A lone tryptophan distinguished the chosen site on the target, a hemerythrin-like domain-containing protein from Magnetovibrio blakemorei. It lay on a largely helical surface that mixed hydrophobic and charged side chains. The structures and binding effects described here all came from computation, and none was measured.

Target sequence: MKVGHKVIDYDHQMLFNIANDLHHTVNAQGPDAIGKSLERLVQYIETHFAREEDLFSNTDYPNAEKHKKNHRDIENLVHDFSAAFASDPQSVDMEKLLGFLKEWLVKHIGQLDKGYIPYVIKAEKKLTYGHG

Starting 76-residue minibinder: DDDDRSEYAELMMARFEKFVARFFKNLRAIMEYFLENDDDDDETEELIKDLIEIVRSIRDHIMKKLREDIKEIEEQ

Predicted complex (target, then binder):
């Protein structure tokens, strides 16, 4: 799944790689290893969203505020899942959670991330030509 | 002190209820986003059902544990 921005496409690939590695950890490791891997995934999600927001916040992207709200909603959700797992690992069905996160990521890239890319490319061309 | 333990149990239950409410609020926002973007296919419905079951399972496990802890405090 590519949106046409080298840095963001790398982030998306890394997010899928981390989620897949966590899926393997769930099947092979105990709660402490799973919890650490889940925290790593959550932190990468936050870092990725910050990069996206840095890219599109200085553009004419009309859905910037809605997109940022979408990022906060999923960040809050994954933080709560991580806290629930740390408190009681048996309370979280990790197989379903990871399936949800992978599918959410596919839809988010296709629906929101592709939407801002033209505005970022336009702004980058403006800087290259010295318009701005 | 039984009064201190009762107040602690009430505080923990209130914090749990806020936590659960936040889960469902965030879930609703994500679901509304999917539905607004014409994601009404079977895959989207299944994804939403899975997420609801995940959150429900978390709620049920934590509530059960909190009820057990509160019961122990009251029986002391």
């Amino acid at each position: 799944m590519k949106v046409g921005h080298k840095v963001i496409d790398y982030d998306h690939q890394m997010l899928f790689n981390i989620a897949n590695d966590l899926h393997h950890t769930v099947n092979a490791q105990g709660p402490d290893a799973i919890g650490k891997s889940l925290e790593r995934l959550v932190q990468y999600i936050e870092t990725h969203f910050a990069r996206e927001e840095d890219l599109f916040s200085n553009t004419d992207y009309p859905n910037a505020e809605k997109h940022k709200k979408n990022h906060r909603d999923i960040e809050n959700l994954v933080h709560d899942f991580s806290a629930a797992f740390a408190s009681d690992p048996q309370s979280v069905d990790m197989e379903k959670l990871l399936g949800f996160l992978k599918e959410w990521l596919v839809k988010h890239i296709g629906q929101l991330d592709k939407g801002y890319i033209p505005y970022v490319i336009k702004a980058e061309k403006k800087l290259t030509y010295g318009h701005g | 002190d039984d009064d201190d333990r009762s107040e602690y149990a009430e505080l923990m239950m209130a914090r749990f209820e806020k936590f659960v409410a936040r889960f469902f609020k965030n879930l609703r926002a994500i679901m509304e986003y999917f539905l607004e973007n014409d994601d009404d296919d079977d895959e989207t419905e299944e994804l939403i059902k899975d997420l609801i079951e995940i959150v429900r399972s978390i709620r049920d496990h934590i509530m059960k544990k909190l009820r057990e802890d509160i019961k122990e405090i009251e029986e002391q």

All mutations were in the binder. Each variant was built from, and compared with, the parent sequence, meaning the best design up to that point.

## Variant 1: L51F

L51, in helix 2, had no assignable contacts because the starting design could not be placed reliably on the target. L51F was predicted to be neutral and was not kept. The binding mode remained unresolved, so the result revealed little about this position.

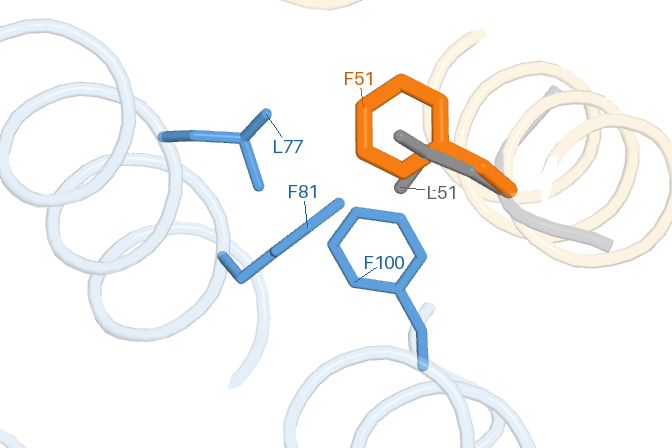
L51F near target L77, F81 and F100, with the old side chain gray, the new one orange and target residues blue. These views use one predicted model apiece and draw its polar contacts as dashes; the text follows the consensus of the predictions, so the two can differ.

## Variant 2: L27I and F34W

Both mutations lay in helix 1 of the still unplaced starting design. The pair was predicted to be beneficial and became the parent sequence. A defined binding mode emerged in which W34 rested against target W104, while I27 made no persistent contact. The larger indole ring may have helped anchor the helix, but neither mutation was tested alone.

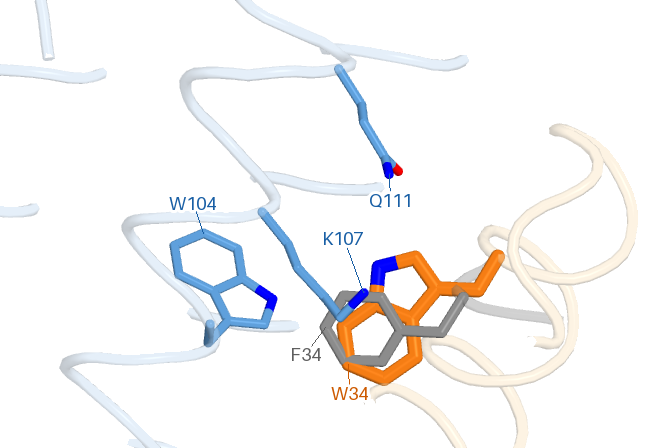
F34W with target W104, K107 and Q111.

## Variant 3: I54Y

I54, in helix 2, sat against target F81, K96 and L97. Tyrosine here was predicted to be strongly deleterious. The complex was no longer well defined, perhaps because a bulky ring with a polar hydroxyl could not replace a compact aliphatic group.

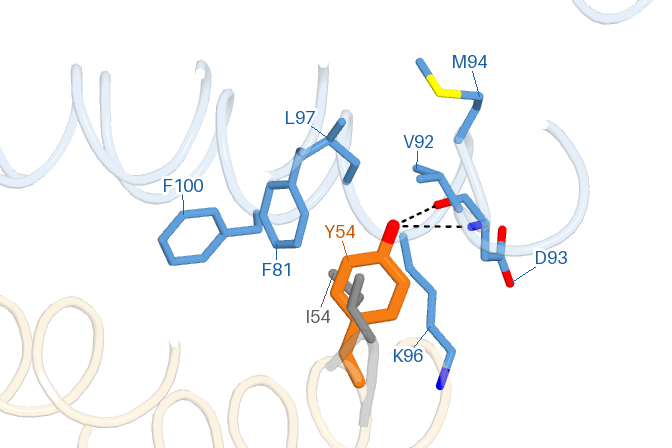
I54Y amid target F81, K96, L97 and F100.

## Variant 4: I58S

One turn further along, I58 contacted target F81, A84, S91 and V92. The serine variant was predicted to bind more weakly, and its placement became uncertain. So small a side chain probably left this mostly nonpolar patch unfilled.

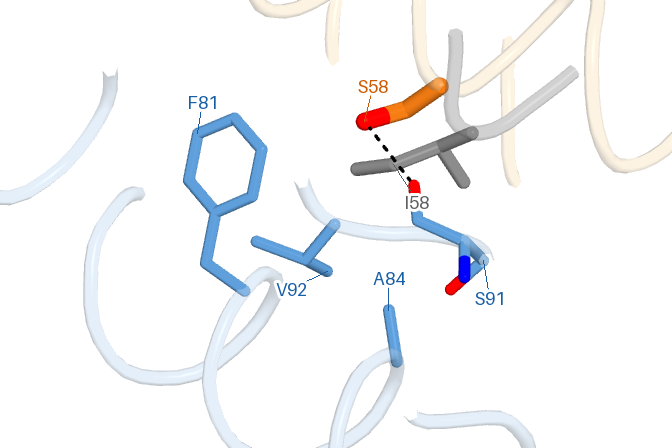
I58S with target F81, A84, S91 and V92.

## Variant 5: V55I and H61Y

In helix 2, V55 touched target F81, and H61 lay against target Q90 and S91. Together, the mutations were expected to hurt binding. No dependable arrangement was found for the complex. Both added bulk at the interface, and either could have been responsible.

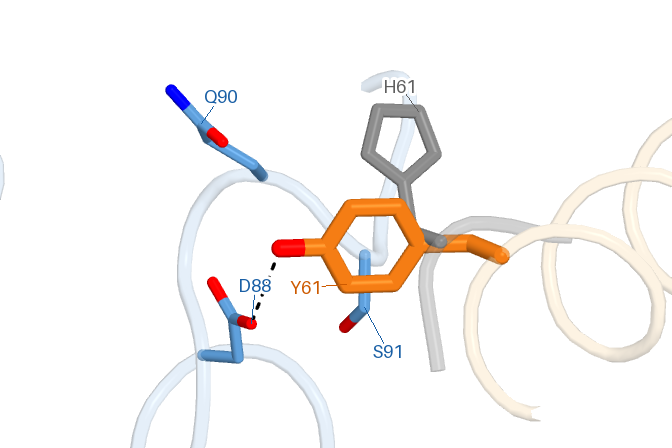
H61Y beside target D88, Q90 and S91.

## Variant 6: L51F

L51F was revisited in a parent sequence where L51 nestled among target L77, F81 and F100. This time a large loss of affinity was predicted. The defined binding mode disappeared, suggesting that a rigid ring did not fit where leucine did. The starting design had offered no such binding mode to disrupt.

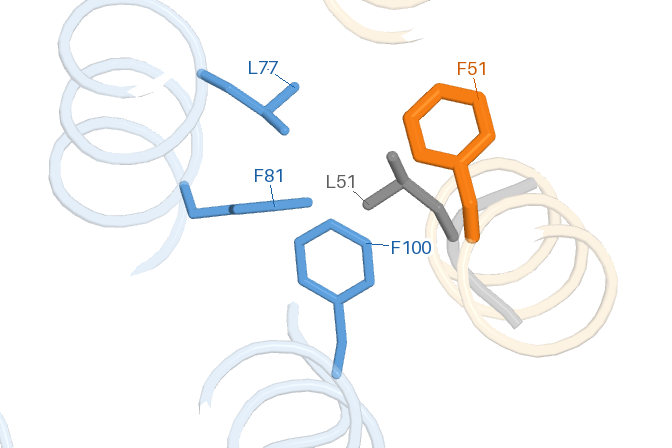
L51F among target L77, F81 and F100.

## Variant 7: I48Y

I48, in helix 2, had no lasting contact with the target. Its replacement by tyrosine was predicted to be strongly beneficial and was carried forward. Y48 also stayed clear of the target, but binder I27 gained contact with target L77, and binder I30 with target D73 and L77. A salt bridge from binder D39 to target K107 was lost. The benefit was presumably indirect, perhaps arising from better seating of helix 1.

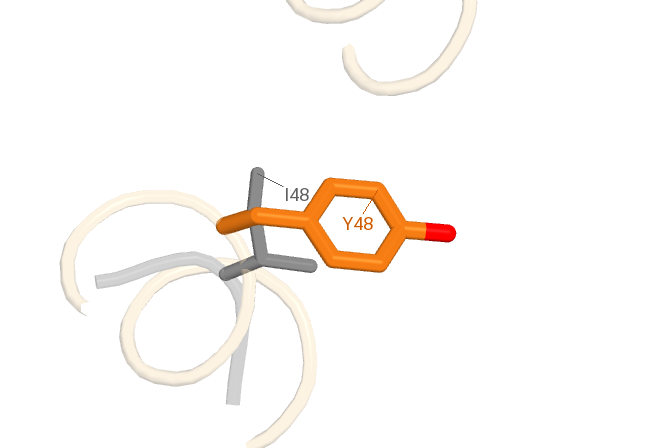
I48Y, with no target residue near enough to be drawn.

## Variant 8: E46F

E46, in helix 2, only grazed target E103. The phenylalanine variant was predicted to bind much more weakly. F46 found no regular partner, while binder Y33 lost target H67 and binder L47 lost target W104. A hydrophobic group may have been unsuited to this polar edge, although the local contacts did not account for so large an effect.

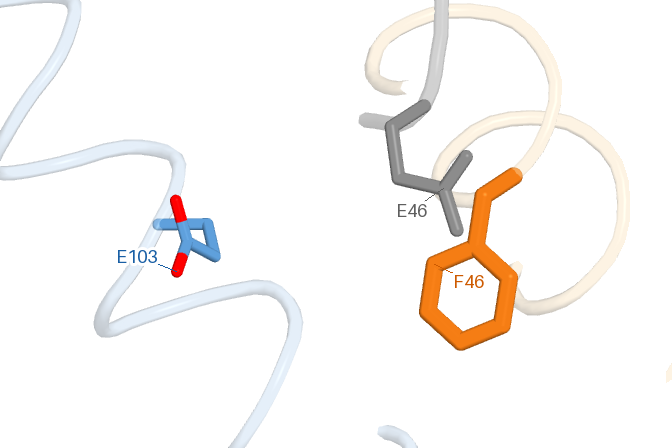
E46F near target E103.

## Variant 9: I30H

I30, in helix 1, lay across target D73, I74 and L77. Histidine was expected to hurt binding severely. H30 kept D73 and I74, hydrogen-bonded to the I74 backbone and reached target W104, but left L77. Binder W34 shifted from W104 to target H108, Q111 and L112, and binder Y33 lost target H67. The new hydrogen bond apparently could not offset the disturbed hydrophobic packing.

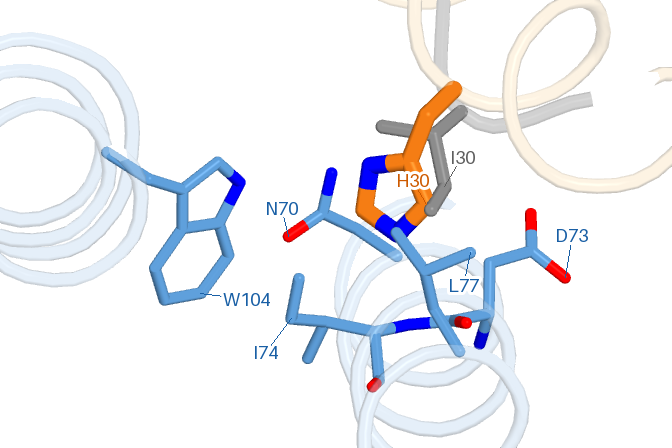
I30H with target D73, I74, L77 and W104.

## Variant 10: L51M

Methionine replaced the leucine that spanned target L77, F81 and F100. The mutation was predicted to be strongly deleterious. M51 retained both phenylalanines but lost L77. Binder W34 gained target F100 and binder D50 gained target K96, whereas binder Y33 lost target H67 and N70, and binder L47 lost target W104. With phenylalanine also disfavored, the position seemed to need leucine's branched shape as well as its hydrophobicity.

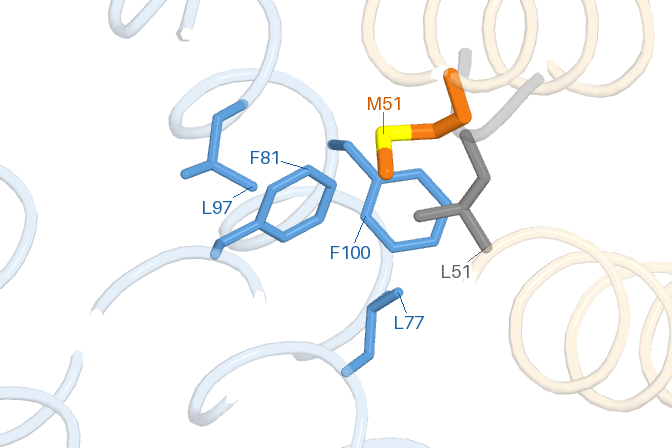
L51M with target L77, F81, L97 and F100.

## Variant 11: E46L and I54K

E46 brushed target E103, and I54 contacted target F81, K96 and L97. Much weaker binding was predicted for the double mutant, which could not be positioned reliably. Lysine would have brought a positive charge into a hydrophobic patch beside target K96. However, both positions had already proved sensitive, and their contributions could not be separated.

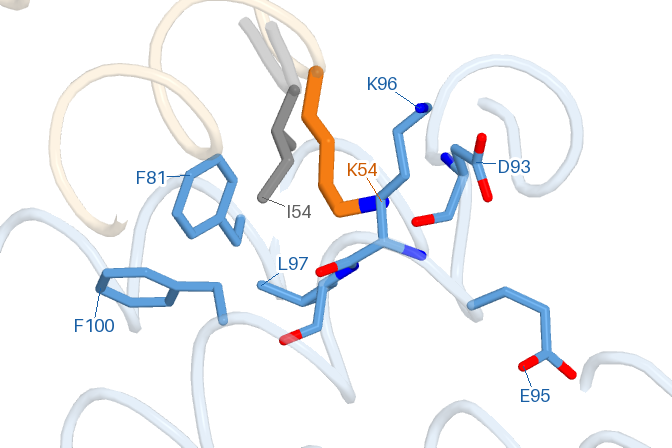
I54K, laid onto the parent sequence's pose, near target F81, K96 and L97.

## Variant 12: F16K

F16, in helix 1, did not consistently touch the target. Lysine was expected to help binding, and the variant became the parent sequence. K16 made no stable contact either, though binder D38 gained contact with target Q111 and binder L47 lost target W104. Lysine may have suited a position outside the interface, but the contacts offered no clear explanation.

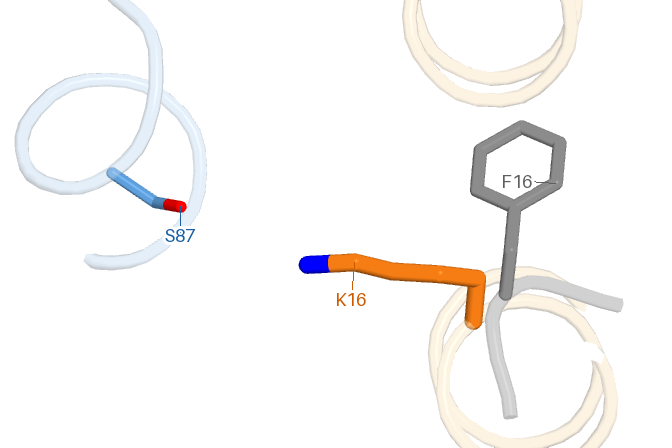
F16K near target S87.

## Variant 13: L51F

In the updated parent sequence, L51 still contacted target L77, F81 and F100. Phenylalanine was again predicted to be strongly deleterious. As in variant 6, the binder lost its defined placement, consistent with a space too tight for the ring.

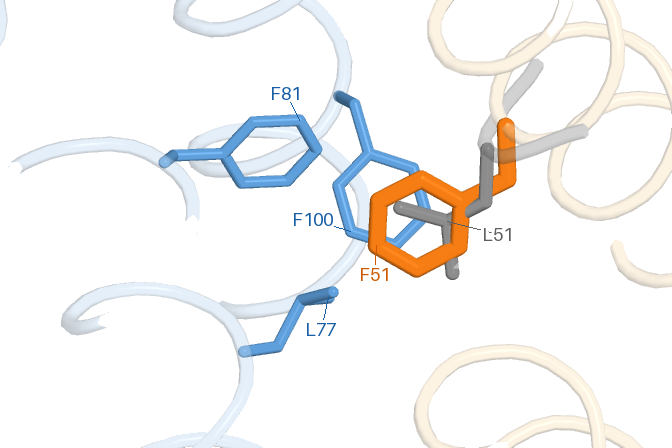
L51F with target L77, F81 and F100.

## Variant 14: I54Y and R67N

I54 rested on target F81, K96 and L97, whereas R67, later in helix 2, had no regular target partner. The combination was predicted to bind far more weakly and gave no trustworthy complex. I54Y alone had behaved similarly in variant 3, so it was probably sufficient, leaving the effect of R67N unknown.

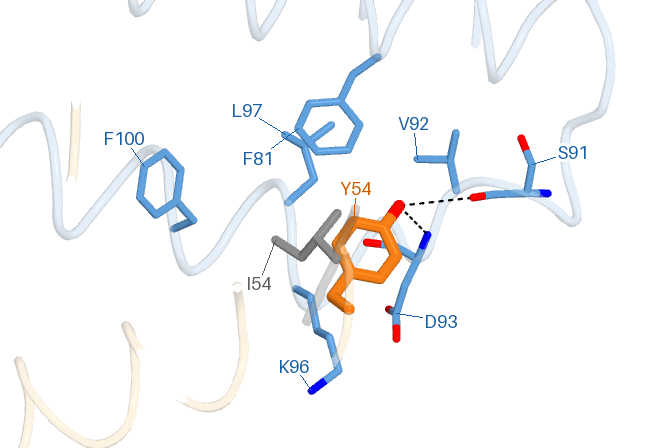
I54Y surrounded by target F81, V92, K96, L97 and F100.

## Variant 15: D38A

D38, in the loop between the helices, formed a salt bridge with target K107 and both touched and hydrogen-bonded to target Q111. Alanine was predicted to be neutral and was not retained. A38 still touched Q111, and binder D39 gained a backbone hydrogen bond to that residue. Either this compensated, or the original polar interactions contributed little, as is common near solvent.

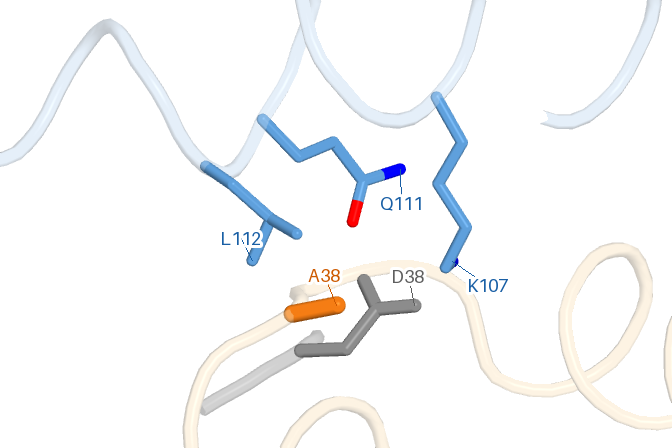
D38A with target K107, Q111 and L112.

## Variant 16: R22E and I58A

R22, in helix 1, formed a salt bridge with target D80, while I58 covered target F81, A84, S91 and V92. These mutations were expected to hurt binding greatly. E22 had no persistent partner, and A58 only skimmed S91. Binder F19 lost target D80, and binder F23 and I27 lost target L77, although binder Y33 gained target K69 and binder I62 gained S91. Charge repulsion and lost hydrophobic bulk were both plausible causes, the latter echoing I58S.

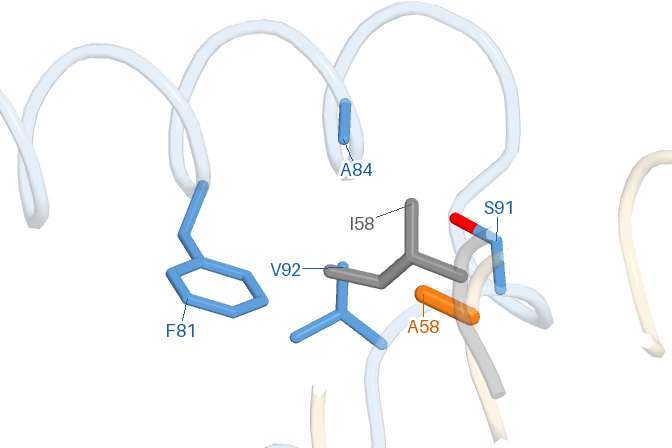
I58A with target F81, A84, S91 and V92.

## Final design and target preferences

Variant 12 was the best design overall, carrying F16K, L27I, F34W and I48Y. It had a confidently modelled interface and was predicted to bind much more tightly than the starting design.

Final sequence: DDDDRSEYAELMMARKEKFVARFFKNIRAIMEYWLENDDDDDETEELYKDLIEIVRSIRDHIMKKLREDIKEIEEQ

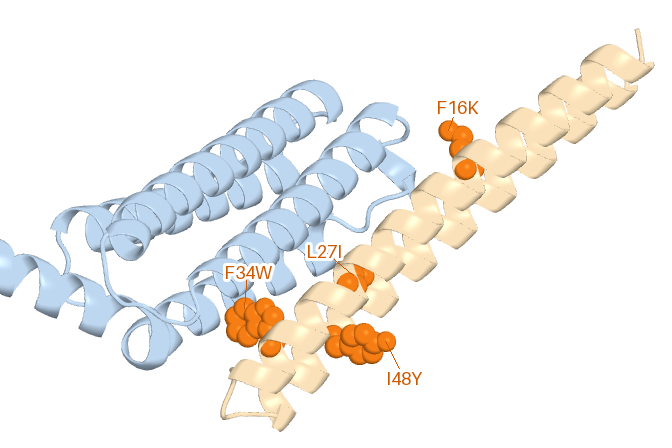
The final complex, with the target pale blue, the binder pale orange and side chains that differ from the start as orange spheres.

The predictions favored branched aliphatic side chains against the hydrophobic strip of target I74, L77, F81, V92, L97 and F100. In the binder, this meant leucine at 51 and isoleucine at 30, 54 and 58, supported by F23, I27, L47 and V55. Binder W34 met target W104, although its benefit was seen only together with L27I.

Around this core, the modelled salt bridges paired binder R22 with target D80 and binder E53 with target K96, neither tested in isolation, while the one from binder D38 to target K107 appeared dispensable. Outside the interface, the predictions favored tyrosine at binder position 48, lysine at 16, and glutamate over phenylalanine at the peripheral 46. They argued against rings at 30, 51 and 54, methionine at 51, and small side chains at 58.